An arginine stands on a strand of the target, an ABM domain-containing protein from an unclassified Streptomyces, with a second arginine two places along. Around them lie a proline-rich loop and strands bearing both hydrophobic and charged side chains. The binder is a nanobody of 121 residues.

Target sequence: MPFHVRLRFGPPPSPAITGTWDSEATAERKFRGFIGRYGSRADVRIELLEETADGQLIVVRRWTKDHGEETRPRS

Starting binder: QVQLVETGGGSVQAGDSLTLSCAASERLDSSYRLGWYRQVPGKEREPVAALYSSPYPPNYADSVEGRFTISRDNAKNTMYLRMSSLKPEDTAVYYCAAERELSEYRYQIYWGQGTQVTVSS

Folding the sequences together gives this model.
């Protein structure tokens, strides 16, 4: 299933740069790359999302300056 | 359940213009974020253009800057991608997508089935 990485400056519905990859490993590398380039910005939100077969996008990791890297709880 | 159907793809020569349409099965209000993506066989699907709610302007991939225009006609429940100055590198299957937030950690995305665009030199 595809993985998405989103780079956003500001809360939704602000514009986001989104990439989509079939490989989780590739998406994870892109996620970390965005953290390295933009992670110190006060307004940044960087998300790694998994697309499910029924078309839901589940945020599995998130970066903000205030909270750092967070993994979504399983429940 | 939203269904999206792309039309308007085809074979054209470099320098030509082509307009893609994406018809939605129901009205998509401002809670939806609309976009176009493309995929070359063997490569990852990449974003091309995104349409945001006011006050934000549309966003485009660098490779299509100044050549492509995304728009919508709310009365027809249809989104468009106007492609001008087409290059062989624009050859791909083009997909429209509609996305909305379900909760803080979940979004719903709907994909069209895609339309082929082929640009010959």
């Amino acid at each position: 299933m595809p993985f998405h990485v989103r780079l956003r400056f500001g809360p939704p519905p602000s514009p986001a740069i989104t990439g989509t990859w079939d490989s989780e490993a590739t998406a994870e590398r892109k996620f970390r790359g965005f953290i390295g380039r933009y992670g110190s910005r006060a307004d940044v939100r960087i998300e790694l999302l998994e697309e499910t077969a029924d078309g839901q996008l589940i945020v599995v990791r998130r970066w903000t300056k205030d909270h750092g890297e967070e993994t979504r709880p399983r429940s | 359940q939203v269904q999206l159907v792309e039309t308007g793809g085809g074979s054209v020569q470099a320098g030509d213009s082509l307009t893609l349409s994406c018809a939605a099965s129901e009205r998509l209000d401002s809670s939806y974020r609309l976009g176009w993506y493309r995929q070359v066989p063997g490569k990852e699907r990449e974003p091309v253009a995104a349409l945001y709610s006011s006050p934000y302007p549309p966003n485009y991939a660098d490779s299509v800057e100044g050549r492509f225009t995304i728009s919508r006609d709310n009365a027809k429940n249809t989104m468009y991608l106007r492609m001008s100055s087409l290059k062989p590198e624009d050859t791909a299957v083009y997909y429209c997508a509609a996305e909305r937030e379900l909760s803080e950690y979940r979004y719903q995305i709907y994909w069209g089935q895609g339309t082929q665009v082929t640009v010959s030199s």

Every structure here, and every gain or loss of binding, comes from computation, with no measurement to confirm it. Residues are numbered sequentially along each chain, without an antibody numbering scheme. Swaps are always in the binder, and each round is compared with the baseline, the best design so far.

## Round 1

Problem: Binder R33 in CDR1 sits near the like-charged target R8. Y52 in CDR2 rests on target P15 and hydrogen-bonds to the A16 backbone. Y105 in CDR3 lies against target V59, R62 and R72, pairing backbones with V59. Do the predictions support adopting R33->K, Y52->V and Y105->K?

Solution: No; predicted binding falls sharply. The variant has no reliable pose, but a lysine facing target R62 and R72 would plausibly be repelled.

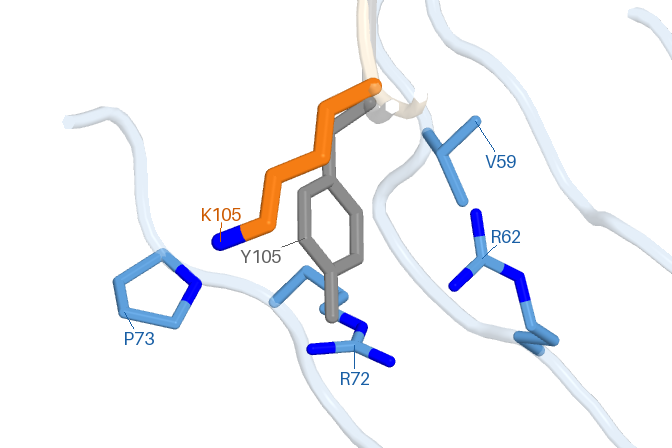
Y105->K beside target V59, R62 and R72, with the old side chain gray, the new one orange and target residues blue. These views use one predicted model apiece and draw its polar contacts as dashes; the text goes by what most predictions agree on, which may be fewer bonds.

## Round 2

Problem: In CDR3, E99 forms a salt bridge with target R6, while Y107 covers target L49 and L57. Is the variant with E99->D and Y107->I predicted to bind worse?

Solution: Yes, it is worse. I107 keeps both leucine contacts and reaches target R6, but D99 has no stable partner. Aspartate may be too short for the bridge, and a new one between binder E101 and target R8 does not rescue the design.

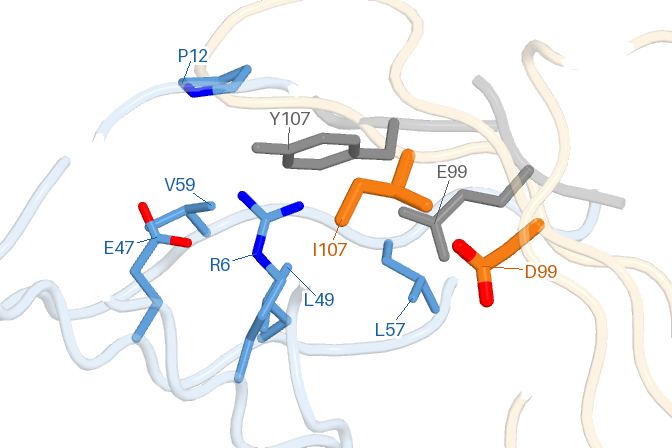
Y107->I and E99->D with target R6, L49 and L57.

## Round 3

Problem: E99 pairs with target R6, and R106 in CDR3 leans on target I58. With E99->Q and R106->I, does the modelled hold change?

Solution: Yes, it weakens, and the pose is uncertain. Glutamine has glutamate's length without its charge, so a lost salt bridge is one possible cause.

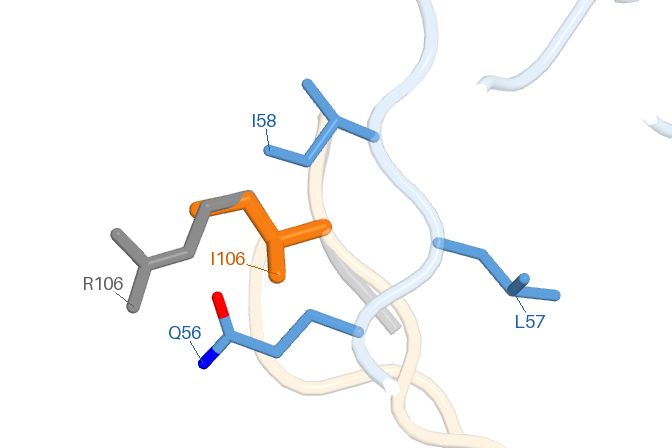
R106->I beside target Q56, L57 and I58.

## Round 4

Problem: Y56 in CDR2 lies on target S14 and P15, and R106 touches target I58. Would you expect Y56->E with R106->T to loosen the hold?

Solution: Yes, it is predicted to loosen. No dependable pose shows why, though threonine may be too short to replace arginine's long stem against target I58.

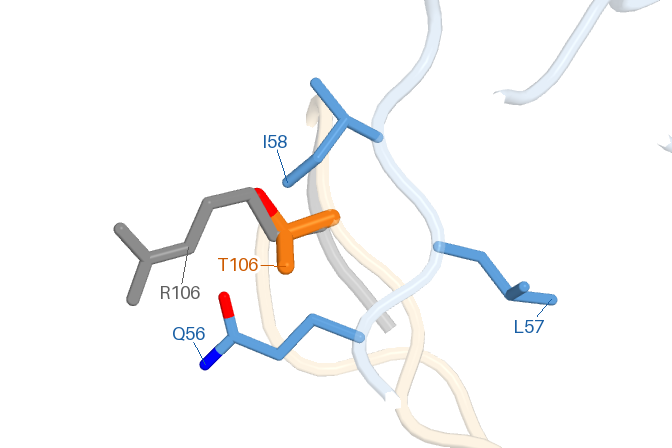
R106->T beside target Q56, L57 and I58.

## Round 5

Problem: Y56 meets target S14 and P15, while Y107 covers target L49 and L57. Should Y56->N and Y107->W be carried forward?

Solution: No; they seem to undermine predicted binding. The placement is unsettled, but tryptophan's larger ring may crowd the space that tyrosine fills.

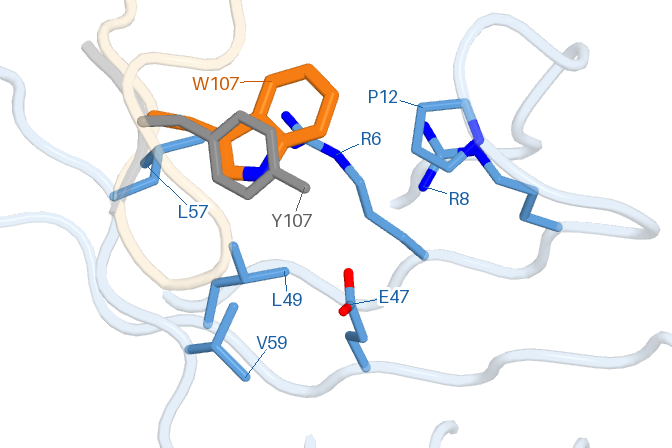
Y107->W among target R6, E47, L49 and L57.

## Round 6

Problem: Y52 touches target P15 and the A16 backbone, and L102 in CDR3 rests on target Q56. Does the model make Y52->F with L102->F a worse binder?

Solution: Yes, far worse. Phenylalanine lacks tyrosine's hydroxyl and is bulkier than leucine, but without a trustworthy pose neither change can be singled out.

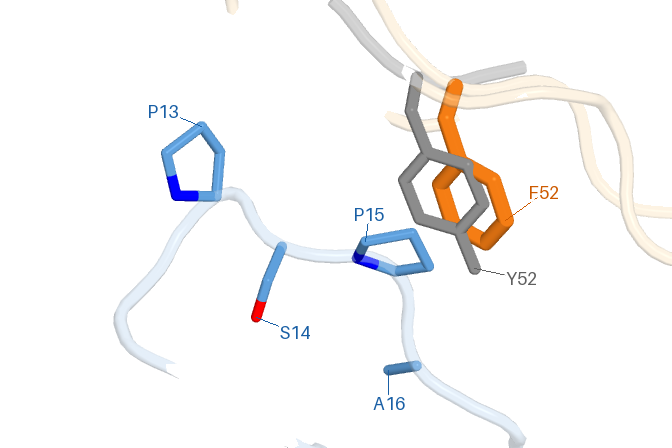
Y52->F beside target S14, P15 and A16.

## Round 7

Problem: Y56 sits against target S14 and P15, and L102 against target Q56. If we swap in Y56->I and L102->M, is the computed hold any different?

Solution: Yes, it slips. Both new side chains are hydrophobic, which alone seems insufficient; the pose is too uncertain to say more.

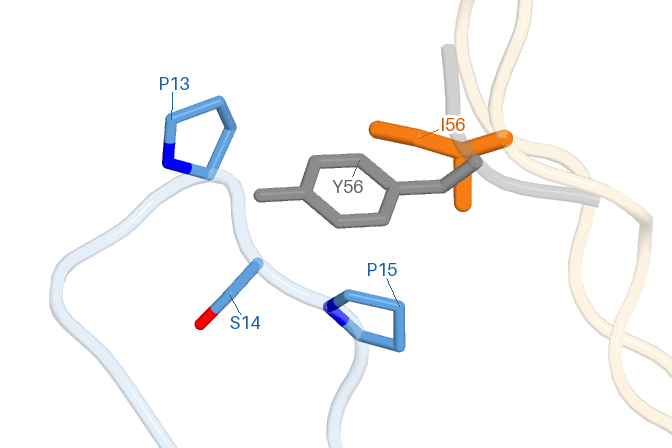
Y56->I near target S14 and P15, with the variant laid onto the baseline's pose.

## Round 8

Problem: Y52 contacts target P15 and A16, E99 bridges to target R6, and L102 touches target Q56. Would you expect Y52->P, E99->R and L102->Y to loosen the hold?

Solution: Yes, the predicted loss is large, and no clear pose emerges. Arginine at 99 would turn attraction to target R6 into repulsion, and proline may also distort CDR2.

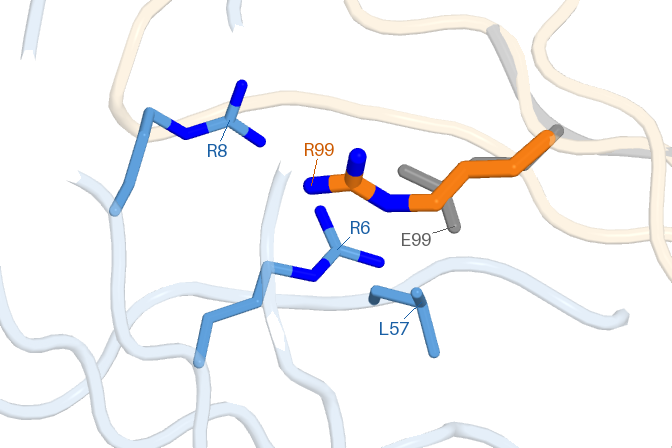
E99->R near target R6 and R8, with the variant laid onto the baseline's pose.

## Round 9

Problem: L102 and R106 lie against target Q56 and I58, respectively. Do L102->D and R106->Y belong in the next design?

Solution: No; predicted binding declines. The model cannot place this variant with confidence, but aspartate is a poor substitute for leucine's nonpolar surface, which may contribute.

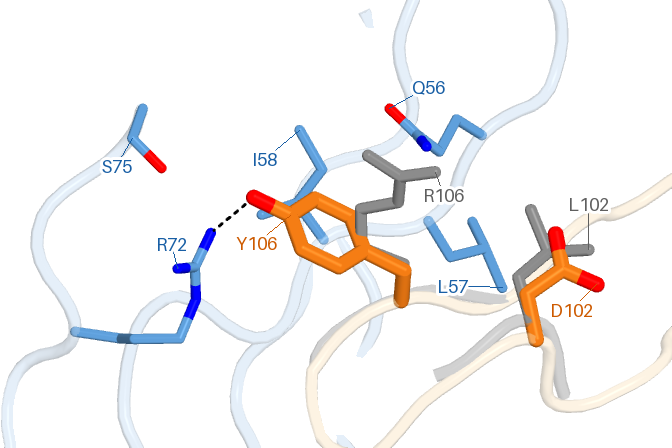
R106->Y and L102->D around target Q56, L57 and I58.

## Round 10

Problem: R33 is close to target R8, and E101 in CDR3 has no lasting target contact. Is the variant with R33->A and E101->V predicted to bind worse?

Solution: No, it is better, and it becomes the baseline. A33 grazes target P13 and V101 settles on P12. Binder Y107 also gains contact with target P12 and a hydrogen bond to E47. Relief of charge repulsion and new nonpolar contact with the prolines probably both help.

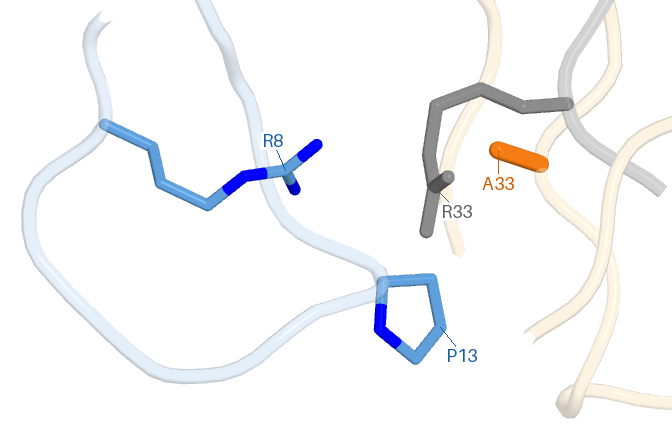
R33->A beside target R8 and P13.

## Round 11

Problem: Y56 lies on target S14 and P15, while Q108 in CDR3 hydrogen-bonds to the backbone of target D54 and G55. Do Y56->S and Q108->L alter the modelled hold?

Solution: Yes, it holds far better, and both swaps join the baseline. S56 makes no steady contact, so the tyrosine is dispensable here. L108 rests on target Q56, A33 sits more firmly on P13, and framework E44 shifts from target W21 to I17 and T18. Binder I109 loses its backbone bond to target G55. The gain may come from leucine's packing or from this wider resettling.

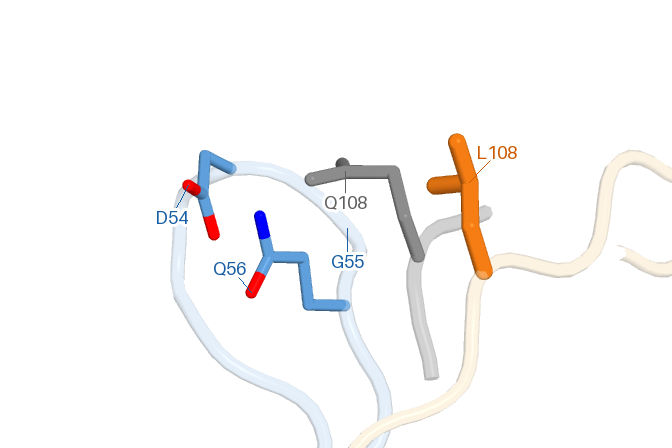
Q108->L beside target D54, G55 and Q56.

## Round 12

Problem: L28 in CDR1 has no regular target contact, and Y52 now only brushes target S14 and P15. Y105 lies against target V59, R62 and R72. Would you expect L28->I, Y52->H and Y105->D to loosen the hold?

Solution: No, the predicted hold tightens, and all three enter the baseline. D105 keeps the backbone bond to target V59 and forms salt bridges with R62 and R72, while binder E104 moves its bridge from R62 to R72. Neither I28 nor H52 steadily touches the target, so charge pairing is the likeliest explanation, although it is not tested alone.

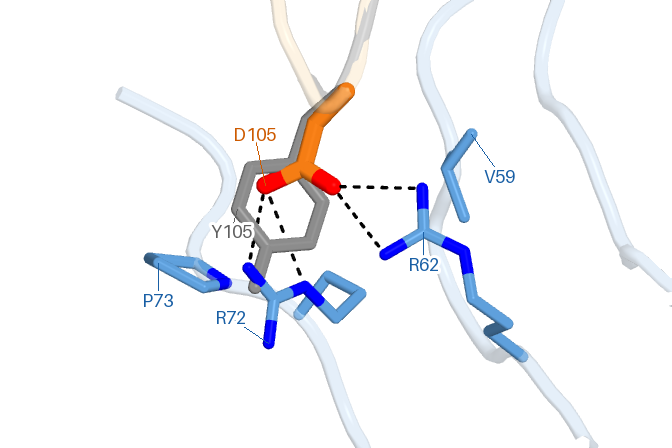
Y105->D with target V59, R62 and R72.

## Round 13

Problem: E104 in CDR3 bridges to target R72 and hydrogen-bonds through its backbone to R62, and D105 pairs with both arginines. Should E104->W and D105->V be adopted?

Solution: No; computed binding drops steeply, with no reliable pose. Removing both acids presumably leaves these arginines without their charge partners.

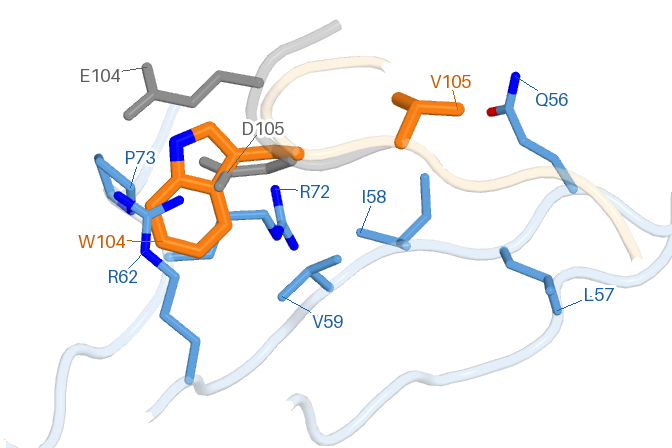
E104->W and D105->V near target V59, R62 and R72.

## Round 14

Problem: A33 touches target P13. So does E99, which in this baseline bridges to both target R6 and R8. Is A33->K with E99->A modelled as a worse binder?

Solution: Yes, much worse. The pose is unresolved, but the swaps remove an acid and restore a positive charge near target R8, which probably disfavors that patch.

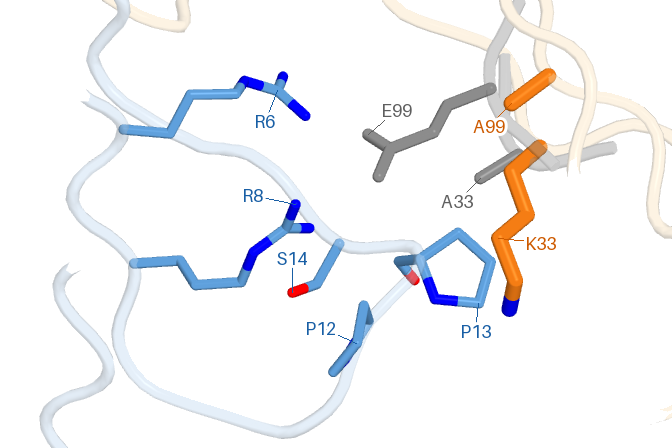
E99->A and A33->K near target R6, R8 and P13, with the variant laid onto the baseline's pose.

## Round 15

Problem: E99 pairs with target R6 and R8. Y107 nestles among target P12, E47, L49 and V59, hydrogen-bonding to E47. Do E99->R and Y107->W change the predicted hold?

Solution: Yes, it weakens greatly, and no convincing pose remains. Charge reversal and an oversized ring are both plausible causes.

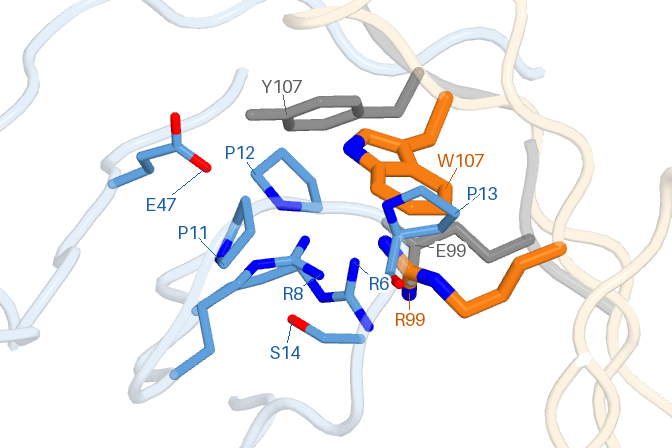
Y107->W and E99->R near target R6, R8, P12 and E47, with the variant laid onto the baseline's pose.

## Round 16

Problem: A33 rests on target P13, while Y107 reaches target P12, L49 and V59 and bonds to E47. Would you expect A33->V with Y107->I to loosen the hold?

Solution: Yes, by a wide margin in the prediction. V33 still touches target P13. I107 packs against target L49 and L57 and keeps its backbone bond to L57, but loses P12, E47 and V59. Tyrosine's reach and hydroxyl therefore seem to matter, though valine may share the blame.

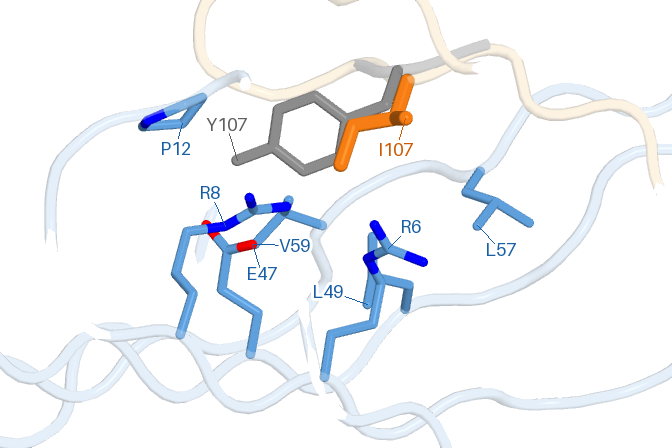
Y107->I among target P12, E47, L49, L57 and V59.

## Round 17

Problem: A33 meets target P13, E99 bridges to target R6 and R8, and V101 covers target P12 and P13. Do the predictions support taking up A33->K, E99->G and V101->R?

Solution: No; predicted binding suffers badly. The placement is uncertain, but adding positive charges while removing the acid should suit this arginine-bearing surface poorly.

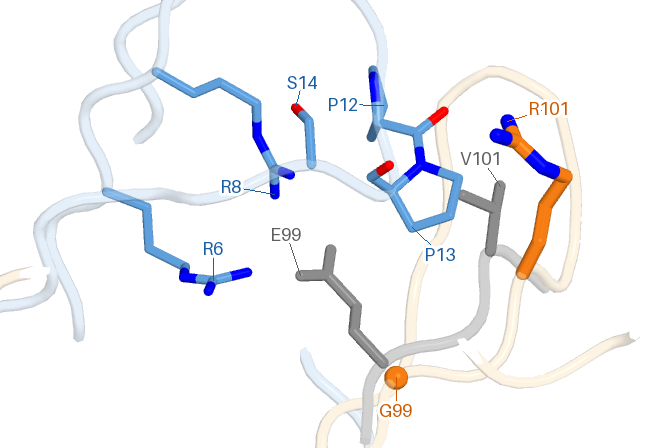
V101->R and E99->G near target R6, R8, P12 and P13, with the variant laid onto the baseline's pose.

## Round 18

Problem: E99 pairs with target R6 and R8, and L102 lies on target Q56. Is the variant with E99->V and L102->I predicted to bind worse?

Solution: Yes, far worse, and without a dependable pose. Valine cannot form salt bridges, which seems the larger disruption, though isoleucine's different branching may also count.

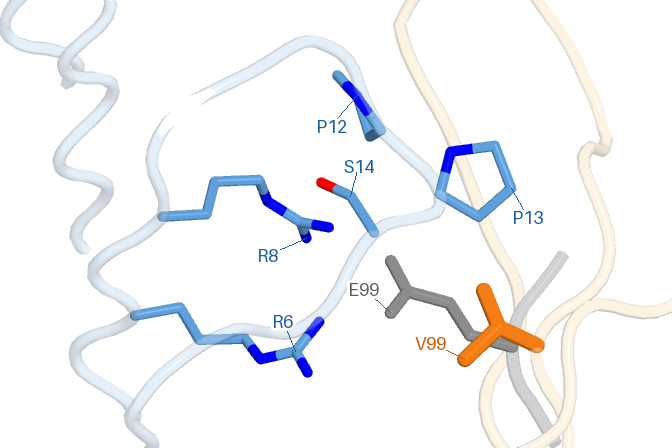
E99->V near target R6, R8 and P13, with the variant laid onto the baseline's pose.

## What the target wants

The best design is the baseline from round 12, carrying L28->I, R33->A, Y52->H, Y56->S, E101->V, Y105->D and Q108->L. It is predicted to bind far better than the start, with a confidently modelled interface.

Final binder: QVQLVETGGGSVQAGDSLTLSCAASERIDSSYALGWYRQVPGKEREPVAALHSSPSPPNYADSVEGRFTISRDNAKNTMYLRMSSLKPEDTAVYYCAAERVLSEDRYLIYWGQGTQVTVSS

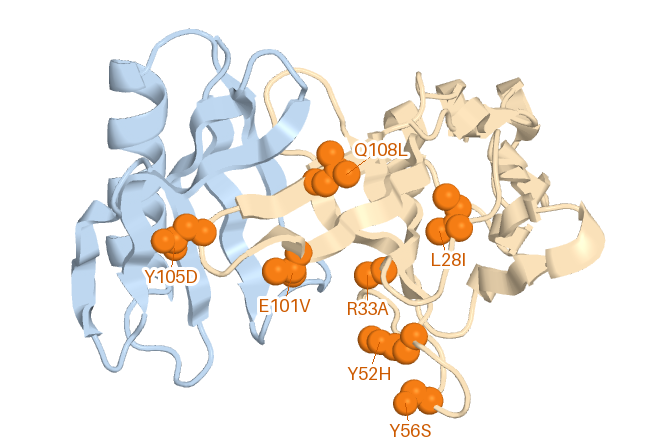
The final complex, with the target pale blue, the binder pale orange and side chains that differ from the start as orange spheres.

The predictions favor an interface carried mainly by CDR3, with acids facing the target's arginines: glutamate at binder 99 for R6 and R8, and E104 and D105 for R62 and R72. They favor small nonpolar side chains, binder A33 and V101, against target P12 and P13. Tyrosine suits binder 107, where it packs on target P12, L49 and V59 and hydrogen-bonds to E47.

Binder L102, R106 and L108 gather around target Q56, while the backbones of 105 and 107 pair with target V59 and L57. Framework Y37, E44, R45 and P47 add contacts along the target stretch from P15 to G19. The CDR2 tyrosines are not needed in the final design.

Since swaps always come in groups, each preference is an inference. The predictions argue against positive charge at binder 33, 99, 101 or 105, and against isoleucine or tryptophan at 107. Replacing E99, L102 or R106 is also best avoided, as every variant that does so is predicted to bind worse.